User: The target is 6-carboxy-5,6,7,8-tetrahydropterin synthase from Thermodesulfobacteriota.

Target sequence: MLTITKEFSFHAAHRLHLRNLSESDNLRIYGNCARLHGHTYRLQVQLAGRPDETGMILHFGELKGIVQREVLSRYDHADLSDLPEYHDLPATAENMAEHIFRTLDRALVSNRFRLEQVTVFETQTAWATRSRDGGEHA

Starting minibinder: GKEEKQEKENKKSEKANDKEFEELMNSLPKYEFDDNNKKFLKSLEESFLKARKKEKKEKSVKKKRKLLRKQQGALKLIKLIIKSYQ

Predicted structure:
Amino acid sequence: MLTITKEFSFHAAHRLHLRNLSESDNLRIYGNCARLHGHTYRLQVQLAGRPDETGMILHFGELKGIVQREVLSRYDHADLSDLPEYHDLPATAENMAEHIFRTLDRALVSNRFRLEQVTVFETQTAWATRSRDGGEHA
Amino acid sequence: GKEEKQEKENKKSEKANDKEFEELMNSLPKYEFDDNNKKFLKSLEESFLKARKKEKKEKSVKKKRKLLRKQQGALKLIKLIIKSYQ
């Protein structure tokens, strides 16, 4: 399997809370993460596929443009808790990887390649990965 | 026309961003941030300064506006973090 990967970064804030729970219950469940805080996230986007006659699965500049338009324009320098997709689900690395994967999968339609996985690094040592087939085997 | 109007708005935004950045940075010592937010605030400061440096060199009115909005995004997050400690 041949893949390409491009990494992006963005700054965002969030708080991890369930809106139907009390402040004390959220603090018990999420600890300090229930208070507004931020990260410099890394986002890795991996495509699997076949090169075309120019030797590329997809030009890295074109991949950059798609991710910028579809994801980073909404997430970079934002309070993620204000985004509709994170109103009823907290913007955990897991939920972010899932939503970003779905968004990019709709945008990256090709008969030569597919979105293989998305990884969201919340810190240098903590990340979540959503793979195309990973949910069935996890 | 429209480009000249945008150029005037960019200059106004540039001055407003610089003023607000200075005010926010001067206010930070008033608070006892936890280690995570100290690191995050430092990264936002660096993001602002990097965008500002690029914006000063940028000749395209449209690209300059984008860099000014990135500066504004950093300022917005700094303000939100500060507000959470009030």

Reply: All structures here are computed, so every effect on binding is a prediction rather than a measurement.

User: Tell me whether F40->S/S43->K/L77->I leaves the binder with better or worse predicted binding.

Reply: Far worse, with no reliable bound model. In the starting design, F40 on helix 2 rests against target A12, G38 and H39, while L77 on helix 3 meets target H77 and A78. S43 only grazes the target. Losing the aromatic ring and reshaping the leucine may weaken both helices' footing.

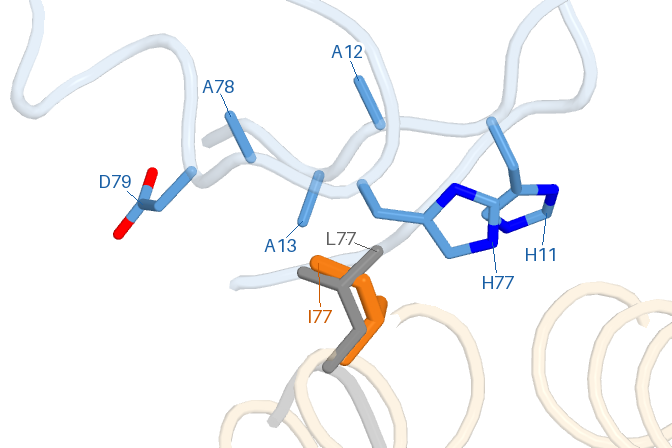
L77->I near target H11, H77 and A78, with the old side chain gray, the new one orange and target residues blue. Dashes in these pictures mark polar contacts in a single prediction; the description keeps to bonds found in a majority of the models.

User: Would you expect S43->D/K54->L/S84->A to loosen the starting binder's hold?

Reply: No, it is predicted to tighten, and this becomes the working design. S43 only brushes target H11 and T40, whereas the longer aspartate hydrogen-bonds to that threonine, a plausible source of the gain. Position 54 has no lasting target contact either way, and 84 still just skims the target.

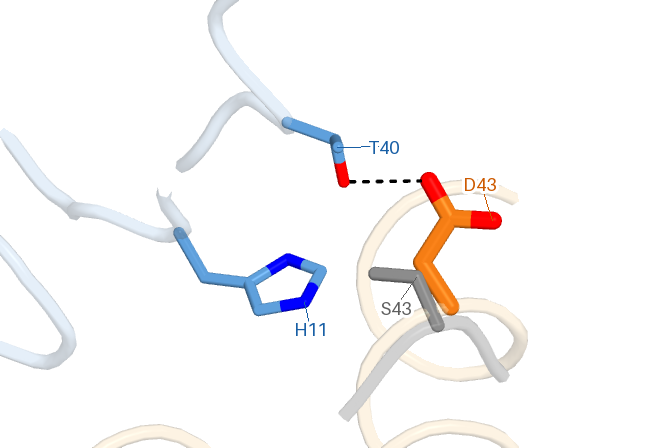
S43->D beside target H11 and T40.

User: What happens to binding with I81->L/A84->L added?

Reply: It likely goes down. L84 gains packing against target L36, but L81 hardly reaches target L36 and H37, where isoleucine sits snugly. Binder N37 also loses a backbone hydrogen bond, and binder Y85 leaves target R35. Shape seems to matter here as well as hydrophobicity.

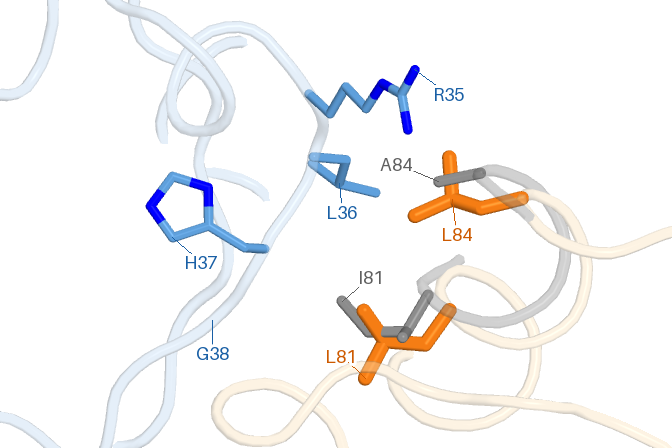
I81->L/A84->L with target R35, L36 and H37.

User: Is N37->Q/K76->L/L77->K predicted to bind better or worse than the working design?

Reply: Far worse, and no dependable pose emerges. N37 normally hydrogen-bonds to the backbone of target L36 and G38, and K76 grazes target H77. L77 lies against target H11, H77 and A78, where a charged lysine may be hard to bury.

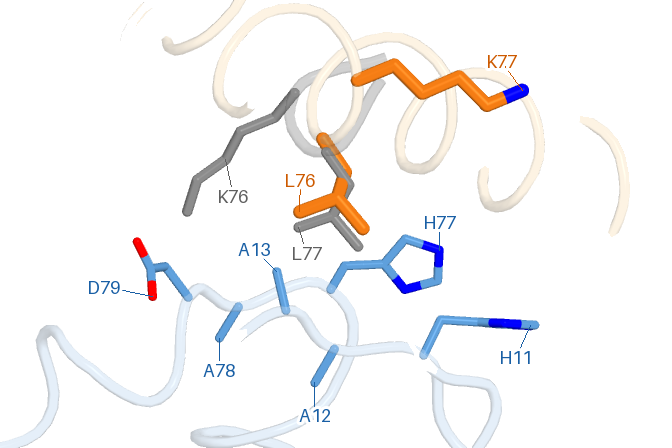
L77->K/K76->L near target H11, H77 and A78.

User: Would you expect L77->I/A84->D to loosen the hold?

Reply: Yes, the modelled hold loosens. D84 turns a faint contact into a salt bridge and backbone hydrogen bond with target R35. However, I77 misses target H11, which leucine reaches, and binder I81 comes off target L36 and H37. The new polar contacts apparently cannot repay the lost packing.

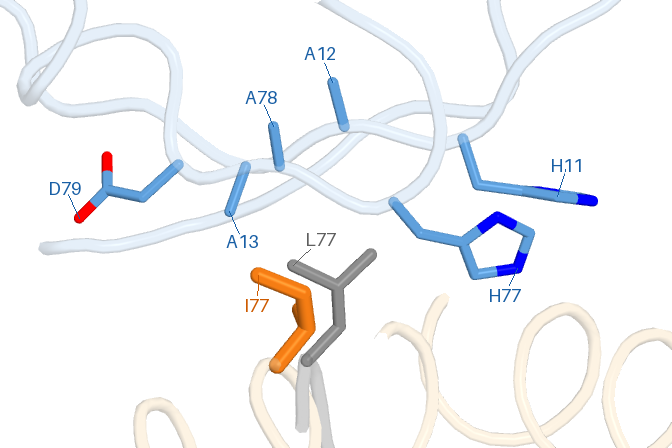
L77->I among target H11, H77 and A78.

User: What happens to binding in the N36->T/Q72->K candidate?

Reply: It likely goes up, and both mutations join the working design. Position 36 trades a hydrogen bond to the backbone of target G38 for packing on target H37, whose ring may suit threonine's methyl group. Position 72 stays clear of the target, though its share cannot be separated out.

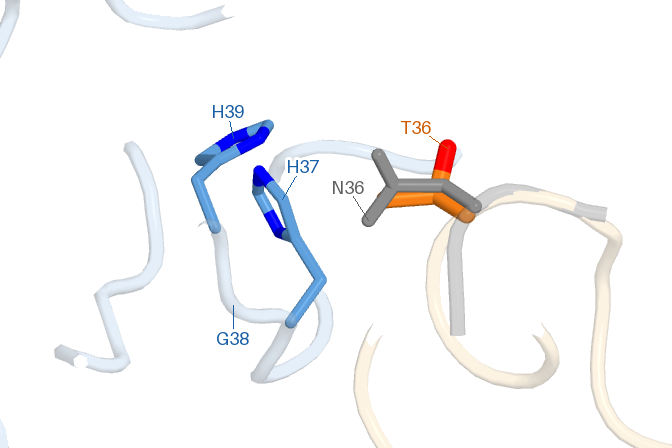
N36->T beside target H37 and G38.

User: Tell me whether S47->K/G73->S improves or worsens predicted binding.

Reply: It worsens it greatly. K47 keeps serine's contact with target H11 and adds hydrogen bonds to target H11 and H77, while S73 presses on that H77, which glycine only skims. Despite further gains along helix 3, binder F40, K70 and L77 each lose a contact. The added bulk may displace the helices.

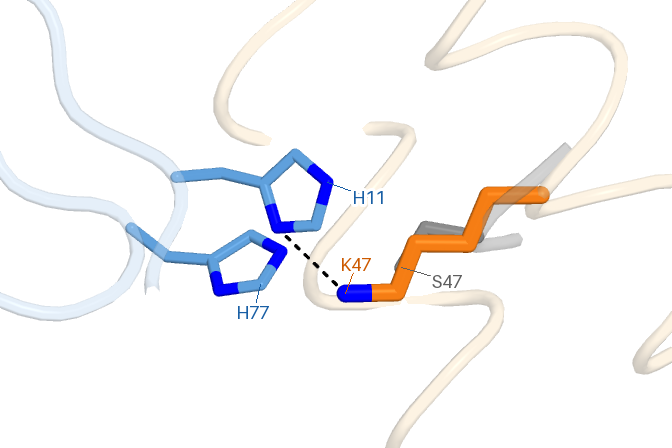
S47->K with target H11 and H77.

User: Would you expect K70->R/A74->V/I81->Q to weaken the grip?

Reply: Yes, sharply in the prediction, which finds no convincing pose. In the working design, K70 leans on target H77, A74 just brushes it, and I81 covers target L36 and H37. Valine may crowd the first site, and polar glutamine may suit the second poorly.

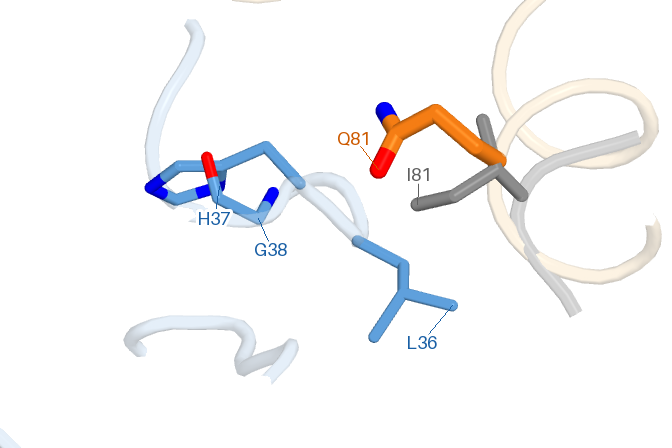
I81->Q near target L36, H37 and G38.

User: What does K76->I/L77->H do to binding?

Reply: It likely drops a long way, leaving no trustworthy complex. K76 has only slight contact to lose, but L77 bridges target H11, H77 and A78. A flat, polar histidine probably fills that space less well than leucine.

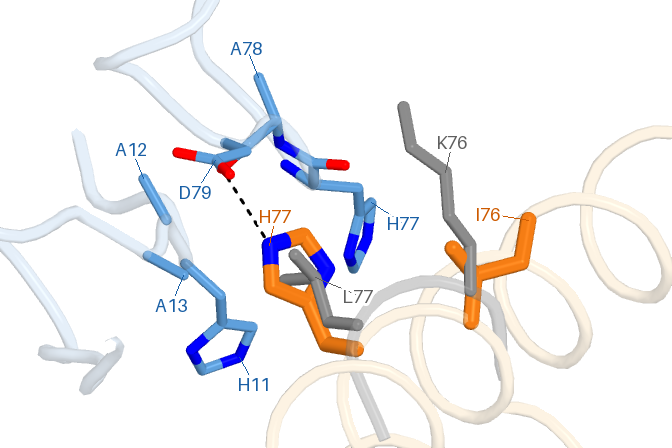
L77->H/K76->I near target H11, H77 and A78.

User: Does F40->S/G73->H leave predicted binding better or worse?

Reply: Far worse. F40 spans target H11, A12, G38 and H39, but serine retains only the glycine contact. H73 settles against target H77 and binder L77 reaches target A12, yet binder I81 loses its packing. Removing the broad ring is a likely cause, though crowding at 73 could contribute.

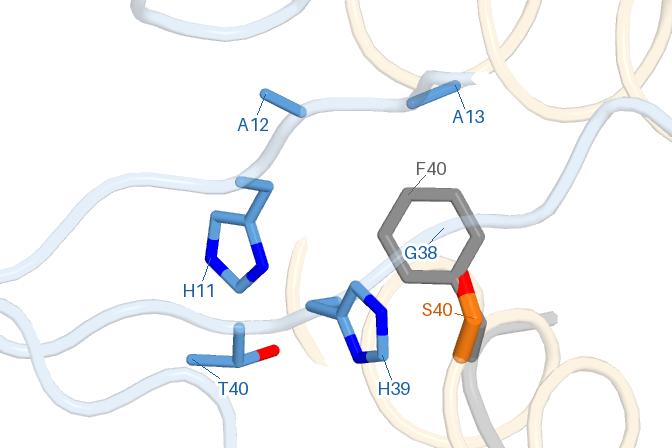
F40->S with target H11, A12, G38 and H39.

User: Would you expect T36->M/D43->K/S47->D to loosen the hold?

Reply: Yes, it is predicted to loosen. M36 meets target H37 just as threonine does. K43 gives up the hydrogen bond to target T40 to lie on target H11, and D47 hydrogen-bonds to that histidine instead of packing on it. Binder F40, K70 and L77 each shed a contact, although L77 gains another, suggesting that the longer side chains disturb the fit.

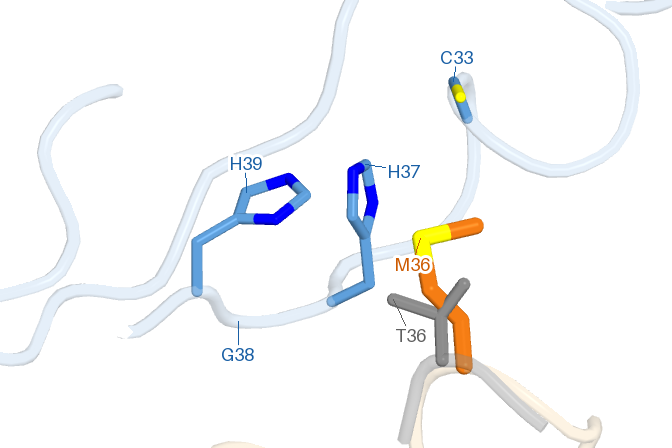
T36->M beside target C33, H37 and H39.

User: What happens to binding with S47->A/K70->E/A84->V?

Reply: It likely rises, making this the working design. A47 keeps the contact with target H11, V84 packs on target L36 where alanine barely reaches, and binder K76 gains a hydrogen bond to the backbone of target H77. These may outweigh binder L77 leaving target A78 and binder Y85 leaving target R35. E70 gives up packing on target H77 and sits near the like-charged target D76, so its contacts do not explain the gain.

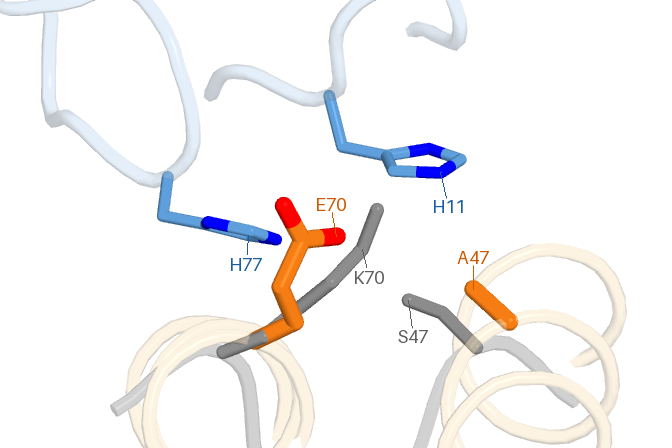
S47->A/K70->E with target H11 and H77.

User: Tell me whether T36->N/L44->I/V84->A is predicted to bind better or worse.

Reply: Worse. The two reversions give up packing on target H37 and L36, although binder Y85 returns to target R35. I44 still meets target H11 as leucine does, but binder A47 loses that contact and binder D43 loses its hydrogen bond. The interface appears to thin in several places.

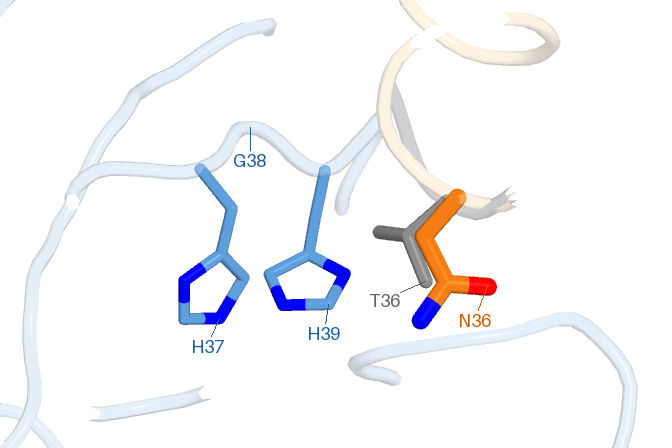
T36->N near target H37 and G38.

User: Would you expect N37->Q/G73->S/A74->H to relax the binder's grip?

Reply: Yes, the computed grip weakens. Q37 stays on target H37, but its backbone hydrogen bond moves from target G38 to L36. S73 and H74 turn glancing contacts with target H77 into packing, and H74 adds a hydrogen bond. Meanwhile binder F40 and A47 leave target H11, and binder K76 loses its hydrogen bond, perhaps because the larger residues shift the binder.

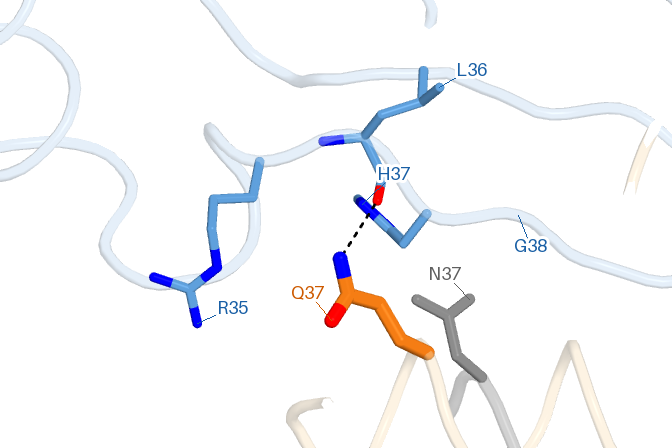
N37->Q beside target L36, H37 and G38.

User: What happens to binding in the N37->S/G73->Q/V84->W candidate?

Reply: It likely falls steeply. W84 extends beyond target L36 to R15 and R35, and Q73 packs on target H77. But S37, probably too short, loses both asparagine's packing and its backbone hydrogen bond, and binder K76's bond disappears too. The broader contact at 84 does not seem to compensate.

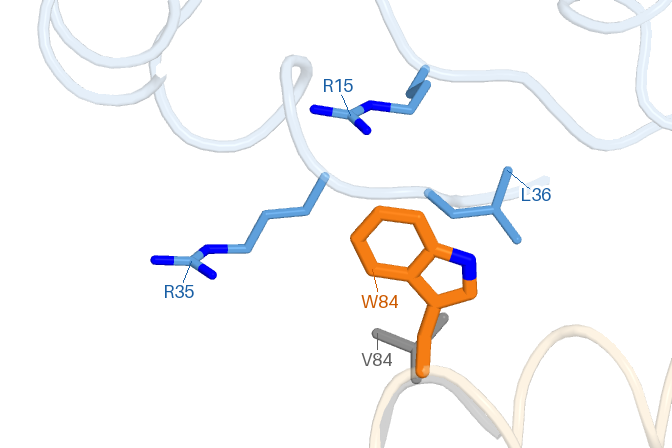
V84->W with target R15, R35 and L36.

User: Does L44->K/A74->V make predicted binding better or worse?

Reply: Far worse, with no credible bound arrangement. L44 normally lies against target H11, and A74 just touches target H77. Burying a charge at 44 or adding a branched side chain at 74 could each spoil the fit.

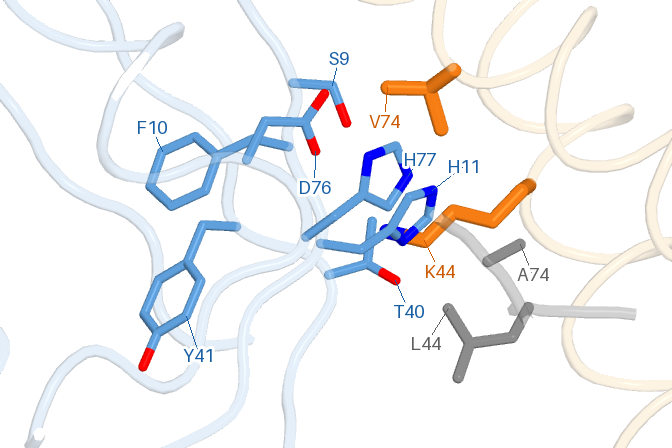
A74->V/L44->K laid onto the working design's pose, near target H11, T40 and H77.

User: Which design comes out best overall?

Reply: The working design reached with S47->A/K70->E/A84->V. Relative to the start it carries N36->T/S43->D/S47->A/K54->L/K70->E/Q72->K/S84->V, and it is predicted to bind far better, with a confidently modelled interface.

Final sequence: GKEEKQEKENKKSEKANDKEFEELMNSLPKYEFDDTNKKFLKDLEEAFLKARKLEKKEKSVKKKRKLLREQKGALKLIKLIIKVYQ

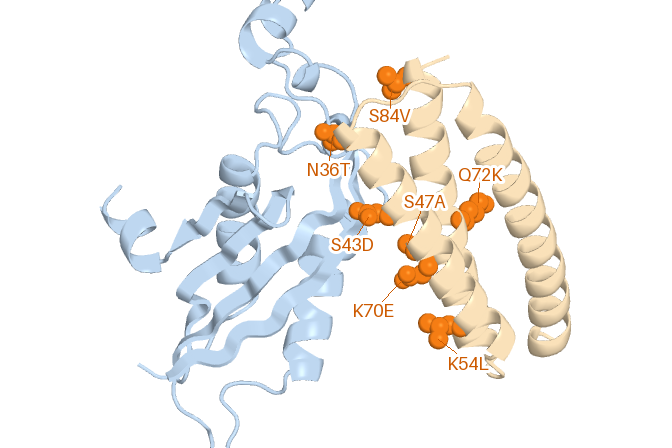
The final complex, with the target pale blue, the binder pale orange and side chains that differ from the start as orange spheres.

User: What does this target want from a binder?

Reply: The predictions favor close nonpolar packing around the target's histidines, though every mutation comes with others, so individual preferences are inferences. The binder's core is an aromatic F40 across target H11, A12, G38 and H39, with L44 on target H11 and L77 between target H11 and H77. Binder T36 and I81 cover target H37, and a modest hydrophobic V84 meets target L36.

Around that core, the models favor hydrogen bonds from binder N37 to the backbone of target G38, from D43 to target T40, and from K76 to the backbone of target H77. They also favor small residues at binder positions 47, 73 and 74.

They disfavor shrinking F40, changing the length of N37, putting polar or charged residues at 44, 77 or 81, and even swapping leucine and isoleucine at those positions. A new salt bridge or a larger side chain is not predicted to pay off when established contacts are lost with it.